# Fitting a minibinder to the MRCK beta PH domain

How does a small protein cover a surface where oily side chains lie among charged and polar ones? Burying nonpolar groups is generally favorable, but polar groups stripped of water need new partners. This site on the PH domain of human serine/threonine-protein kinase MRCK beta poses that problem across several strands and loops.

The target sequence: GTAYKGHVKVPKPTGVKKGWQRAYAVVCDCKLFLYDLPEGKSTQPGVIASQVLDLRDDEFSVSSVLASDVIHATRRDIPCIFRVTASLLGAPSKTSSLLILTENENEKRKWVGILEGLQS

The starting minibinder, 91 residues long: SEAERIRREVMRLVNRAIGLFYRLFNAVNRGDRREIRRIIREIRRLVRELNRYPGVEARMRLDEDSIHVLVEIIIGGRSRYFALLAFLKPQ

Predicted starting complex, target first:
Amino acid sequence: GTAYKGHVKVPKPTGVKKGWQRAYAVVCDCKLFLYDLPEGKSTQPGVIASQVLDLRDDEFSVSSVLASDVIHATRRDIPCIFRVTASLLGAPSKTSSLLILTENENEKRKWVGILEGLQS
Amino acid sequence: SEAERIRREVMRLVNRAIGLFYRLFNAVNRGDRREIRRIIREIRRLVRELNRYPGVEARMRLDEDSIHVLVEIIIGGRSRYFALLAFLKPQ
């Protein structure tokens, strides 16, 4: 079944304004799925995942971040950010690094605990 | 080629599933519980049909809050996937 899921924030795409955008994340079947959540009128996620990371890959890692790693984040947010590095699903030679901002430190600990439990 | 024909058939089913996810969004927003159940049954049927094709693995996860479908396709040496999500409660 689903190991964990919930609302998160992720960095806006490269070449767009600095900041965070809403997303919905699902950890299931040793994969991390990311779904965009548009601001405004609709709160339903985009039906199709924007990213899927394969957590079975040898390069899978999860870590906290330092303020120097996320210059544009507020200092209050730093303790609530973690990084997931893994290959894109179906593309084992293409590694992606994803920053995830949680609502609070307790939520970060839940996400990190689940993800660390998948490391082999 | 035969692989291209099978891929077209599989993609037709995937596109139907995507359409059902958008219909589900509308039904959830209307609070139409009967239609929600009907659409979920149709999605389940499509997942079973997809799994009949060689090289296709489709999985559905359903709980109180959402429906999540992953379709993984390896046909003719080509790999592709579709991951679909819909909330089952109004946001």
């Amino acid at each position: 079944g689903t190991a964990y899921k919930g609302h998160v924030k992720v960095p806006k795409p490269t070449g767009v304004k600095k900041g965070w955008q809403r997303a919905y994340a699902v950890v299931c079947d040793c994969k991390l799925f990311l779904y965009d959540l548009p601001e405004g009128k609709s709160t339903q996620p985009g039906v199709i995942a924007s990213q899927v990371l394969d957590l079975r890959d040898d390069e899978f890692s999860v870590s906290s971040v330092l303020a120097s790693d996320v210059i544009h984040a507020t200092r209050r947010d730093i303790p609530c950010i973690f990084r997931v590095t893994a290959s894109l699903l179906g593309a084992p030679s293409k590694t992606s690094s994803l920053l995830i901002l949680t609502e609070n430190e307790n939520e970060k600990r839940k996400w990190v605990g689940i993800l660390e439990g998948l490391q082999s | 080629s035969e692989a291209e024909r099978i891929r077209r058939e599989v993609m037709r089913l995937v596109n139907r599933a995507i359409g059902l996810f958008y219909r589900l969004f509308n039904a959830v927003n209307r609070g139409d519980r009967r239609e929600i159940r009907r659409i979920i049954r149709e999605i389940r049927r499509l997942v079973r049909e997809l799994n009949r094709y060689p090289g296709v693995e489709a999985r559905m996860r359903l709980d109180e809050d959402s429906i999540h479908v992953l379709v993984e396709i390896i046909i003719g040496g080509r790999s592709r996937y579709f991951a679909l999500l819909a909330f089952l409660k109004p946001q």

All structures and binding outcomes here are computed predictions, not laboratory measurements. Each step edits the template, meaning the best binder so far, and is compared with it.

## 1. What happens with Ile67Glu and Tyr81Val?

The pair ranks higher and becomes the template. On the binder's third strand, Tyr81 lies against target Val52 and Leu89, whereas the smaller valine here reaches only Leu89. Loop position 67 has no lasting contact before or after, and glutamate may simply suit a spot near water. Elsewhere, binder Ile18 meets target Ile48, while binder His68 trades target Phe33 and Tyr35 for Lys5 and Val26. Neither edit can be credited alone.

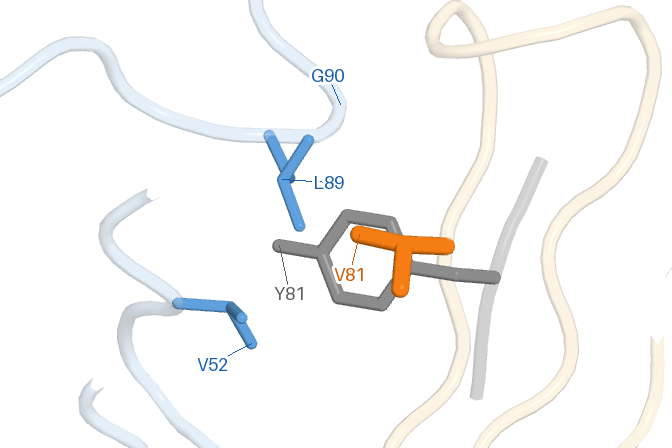
Tyr81Val, with the old side chain in gray, the new in orange, and target Val52, Leu89 and Gly90 in blue. In every panel, a dashed line is a polar contact in that particular model; the discussion ignores those that don't recur across predictions.

## 2. How do Ser66Asp and Leu85Phe fare?

They rank about level with the template, which stays. On the third strand, phenylalanine keeps leucine's contacts with target Tyr24 and Tyr35 and its backbone hydrogen bond to Val47, and the larger ring adds Val26 and Pro45. In the binder's loop, Asp66 loses serine's contact with target Lys5 despite its complementary charge. The effects may cancel, or both may be small.

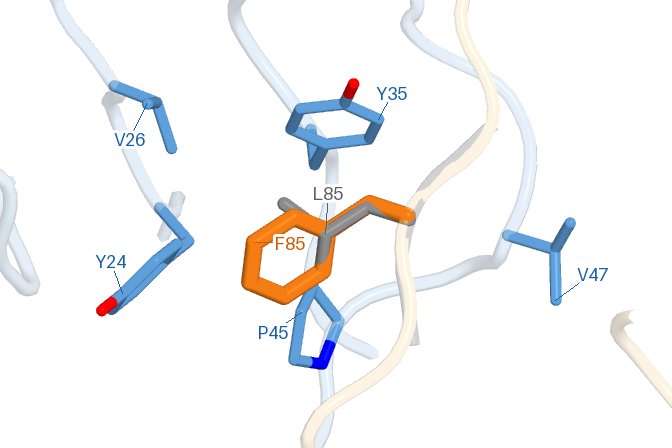
Leu85Phe beside target Tyr24, Val26, Tyr35, Pro45 and Val47.

## 3. What does Asp63His do?

This variant ranks far lower and is dropped. The loop aspartate only grazes target Thr2, and histidine only grazes Gly1, so these contacts do not explain the fall. The binder also settles differently, with Ile18, Phe21 and Phe25 on its first helix leaving their former partners. The aspartate may help maintain the overall placement indirectly.

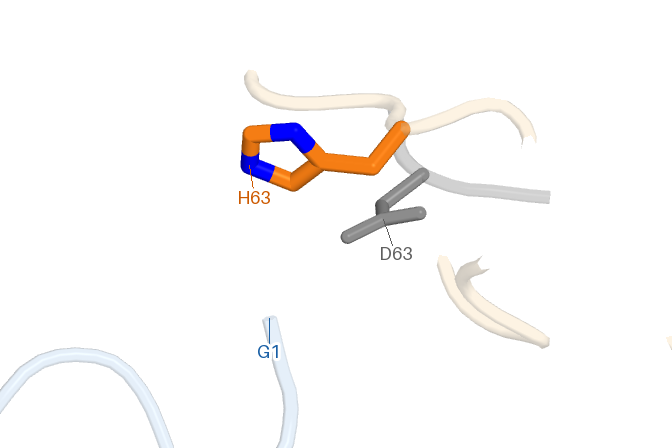
Asp63His near target Gly1, with the old binder laid onto the new pose.

## 4. Where does Ile18Met rank?

It ranks lower, so isoleucine stays. From the first helix, Ile18 rests against target Ile48, which methionine merely brushes. The binder moves, and although its Tyr22 now meets Ile48, its Phe21 loses target Val47. A branched, less flexible side chain seems to fit this nonpolar loop better.

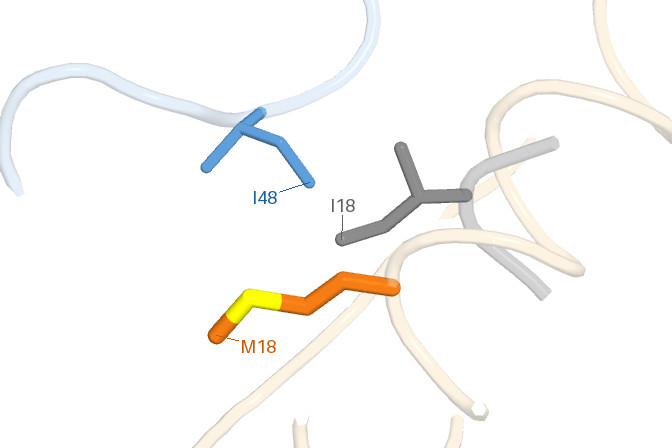
Ile18Met next to target Ile48.

## 5. What follows from His68Glu?

The design ranks slightly higher, and the edit is carried forward. Histidine on the second strand touches target Lys5 and Val26. Glutamate stays against Lys5, forms a salt bridge with it, and hydrogen-bonds to target Tyr24. A carboxylate suits a neighboring amine and hydroxyl, which may account for the small gain.

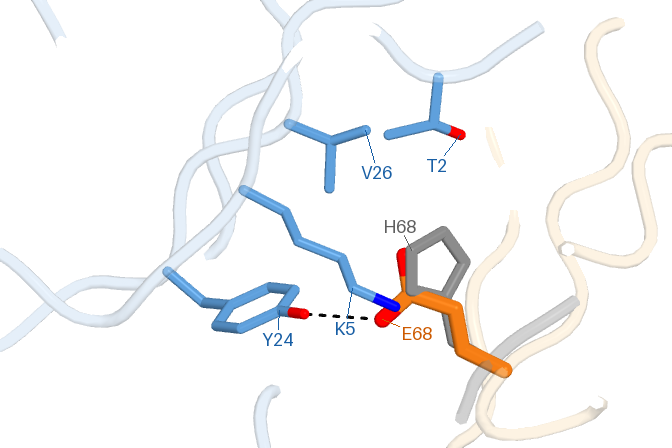
His68Glu among target Thr2, Lys5, Tyr24 and Val26.

## 6. How does Phe25Ile compare?

It ranks slightly higher and joins the template. Both side chains reach from the first helix to target Gln44. Isoleucine is smaller and still nonpolar, but the unchanged contact offers no clear reason for the gain.

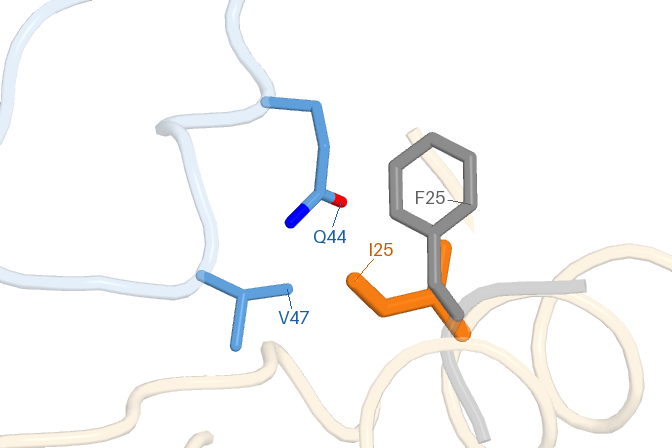
Phe25Ile with target Gln44 and Val47.

## 7. What is the effect of Arg78Asn?

The ranking hardly moves, and arginine is retained. In this binder loop, asparagine gives up a salt bridge to target Asp54 and a hydrogen bond to the Leu88 backbone. It preserves the contact with target Leu89 and the backbone hydrogen bond to Gly90. The charge pair appears dispensable, though a new one between binder Glu67 and target Lys5 could compensate.

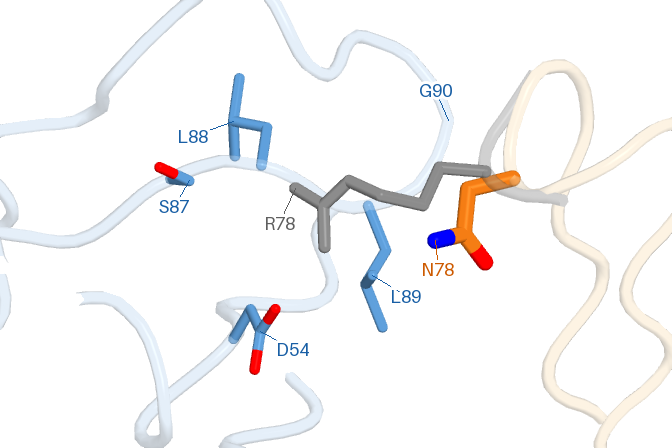
Arg78Asn alongside target Asp54, Ser87, Leu88, Leu89 and Gly90.

## 8. What comes of Tyr22Val with Glu72Gln?

The result is roughly a tie, and neither edit is kept. On the first helix, valine retains little of tyrosine's contact with target Val47. On the second strand, Glu72 forms a salt bridge with target Lys31 but sits near the negative Asp29. Neutral glutamine hydrogen-bonds to both and still lies against Lys31 and Phe33. Relief of that repulsion might offset the losses.

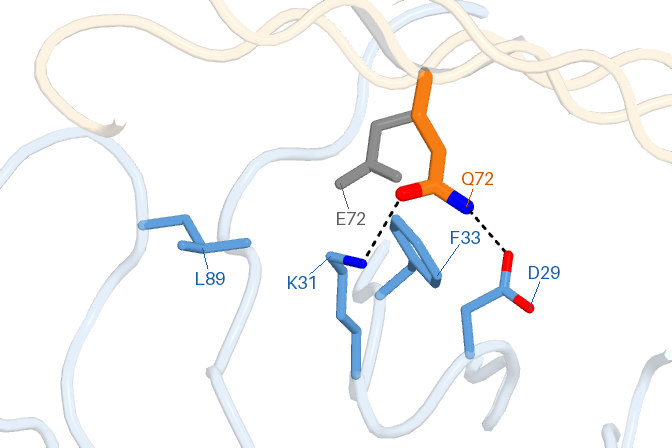
Glu72Gln with target Asp29, Lys31, Phe33 and Leu89.

## 9. How do Glu68Leu and Val81Ile compare with the template?

They rank about even with it and are set aside. Leu68 cannot make glutamate's polar bonds, yet it still touches target Lys5 and Tyr24, and binder Glu67 takes up a salt bridge to Lys5. That handover may cushion the change. Ile81, branched and nonpolar like valine, meets the same target residues, Val52 and Leu89.

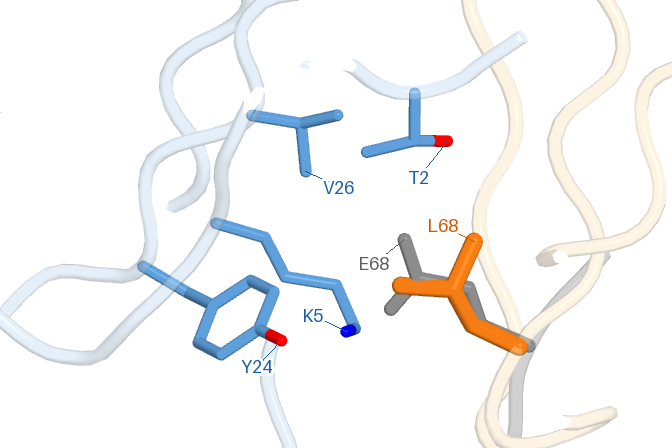
Glu68Leu amid target Thr2, Lys5, Tyr24 and Val26.

## 10. What does Glu72Asp do?

The design ranks far lower, and glutamate stays. Aspartate, one methylene shorter, keeps the salt bridge to target Lys31 and remains near Asp29, but no longer nestles against Lys31 and Phe33. The binder repositions: its Arg59 loses target Asp29, and its Arg61 leaves Cys28 and approaches the positive Lys31. The penalty may reflect this wider rearrangement more than the shortening itself.

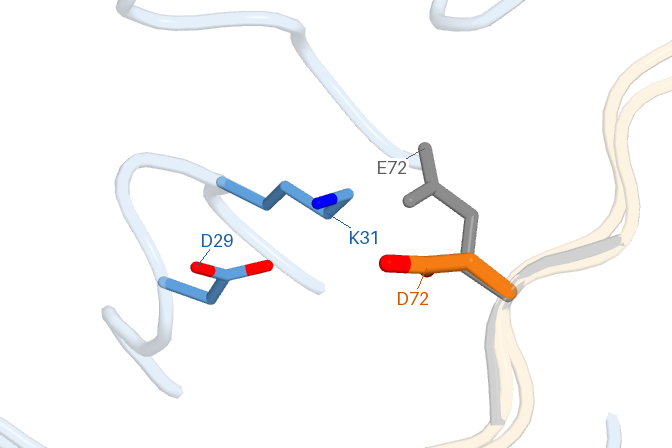
Glu72Asp near target Asp29 and Lys31, with the old binder overlaid on the new pose.

## 11. Where do Arg78Tyr and Val81Trp rank?

Together they rank lower, leaving the template unchanged. Tyr78 touches target Leu89 and Gly90 but lacks arginine's salt bridge to Asp54 and its hydrogen bonds to Leu88 and Gly90. Trp81 keeps target Val52 and Leu89 and adds a hydrogen bond to the Leu89 backbone. The lost Gly90 bond or the extra bulk at binder position 81 could be responsible, but the pairing cannot separate them.

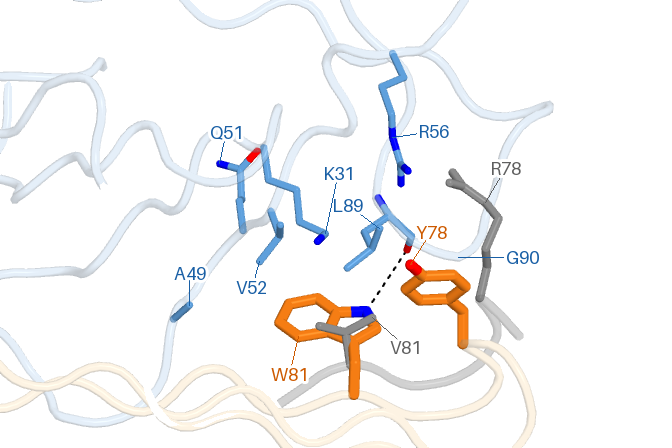
Arg78Tyr and Val81Trp with target residues including Val52, Leu89 and Gly90.

## 12. What happens with Arg59Lys and Arg61Phe?

This pair on the first strand ranks slightly higher, and both edits are adopted. Lys59 preserves the salt bridge to target Asp29. Phe61 gives up arginine's bridge to that same residue and lays its ring against Cys28 and Asp29, while binder Leu70 gains target Val26. Lysine may be partner enough for Asp29, freeing the neighboring position for nonpolar contact.

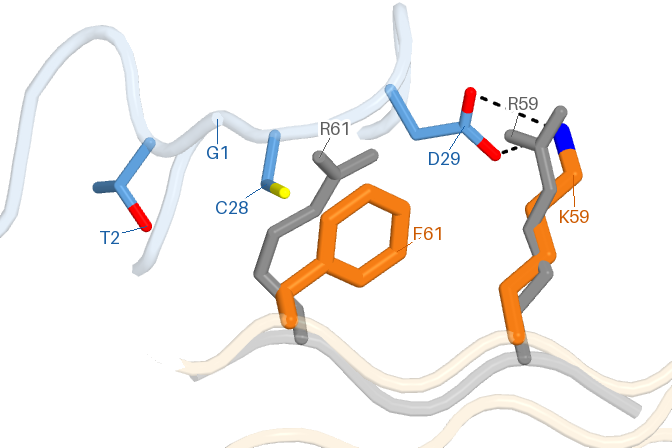
Arg61Phe and Arg59Lys beside target Gly1, Thr2, Cys28 and Asp29.

## 13. How does Arg78Phe fare?

Its rank is essentially unchanged, so the template keeps arginine. Phenylalanine loses target Asp54 and Pro92 but holds Leu89 and the backbone hydrogen bond to Gly90, as asparagine does. Those shared contacts seem more important than charge, and an aromatic ring here is evidently tolerated.

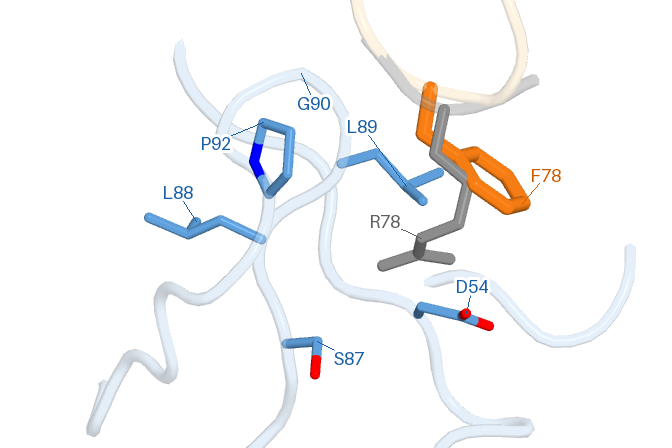
Arg78Phe with target residues including Asp54, Leu89, Gly90 and Pro92.

## 14. What does Glu72Asp do on the current template?

It ranks about level and is not carried forward. This time aspartate keeps the close fit against target Lys31 and Phe33 as well as the salt bridge. The template differs from that of step 10 only by Lys59 and Phe61, suggesting that these residues make the shorter side chain tolerable, perhaps because no arginine at 61 can approach Lys31.

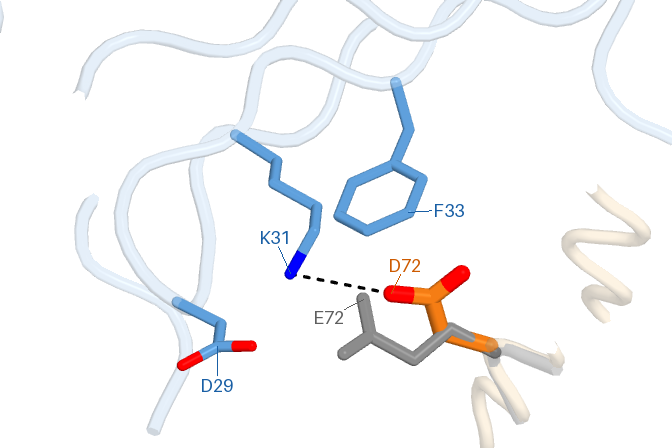
Glu72Asp beside target Asp29, Lys31 and Phe33.

## Which design ranks highest?

The template from step 12 is the overall best. It ranks far higher than the start, has a confidently predicted interface, and carries Phe25Ile, Arg59Lys, Arg61Phe, Ile67Glu, His68Glu and Tyr81Val.

Its sequence: SEAERIRREVMRLVNRAIGLFYRLINAVNRGDRREIRRIIREIRRLVRELNRYPGVEAKMFLDEDSEEVLVEIIIGGRSRVFALLAFLKPQ

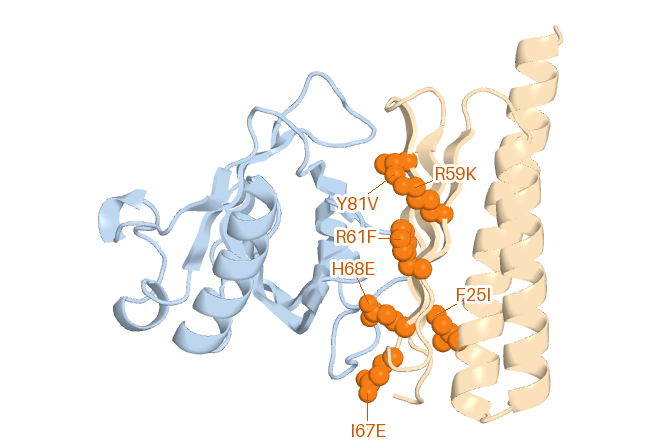
The whole final complex, with the target in pale blue, the binder in pale orange, and side chains that differ from the start as orange spheres.

## What does this target want from a binder?

The predictions favor a strand whose backbone pairs with target Ala49 and Val47, here through binder Ala83 and Leu85. Nonpolar side chains surround that pairing: binder Ile18, Phe21, Tyr22 and Leu84 cover target Val47 and Ile48, while binder Leu70, Leu85 and Phe87 meet the aromatic patch of Tyr24, Phe33 and Tyr35.

Around this center, the favored binder has isoleucine at 25 and a positive residue at 59 for target Asp29, together with phenylalanine at 61. Glutamate at 68 has a slight edge over histidine, and position 72 should reach target Lys31 and Phe33. A compact, branched side chain appears to suit 81, although it is never edited alone. Position 78 accepts varied side chains in the models that retain its backbone bond to target Gly90.

The predictions argue against histidine at 63, methionine at 18, and Tyr78 combined with Trp81. Aspartate at 72 is best avoided alongside Arg59 and Arg61, which shows why an edit must be judged in the binder that carries it.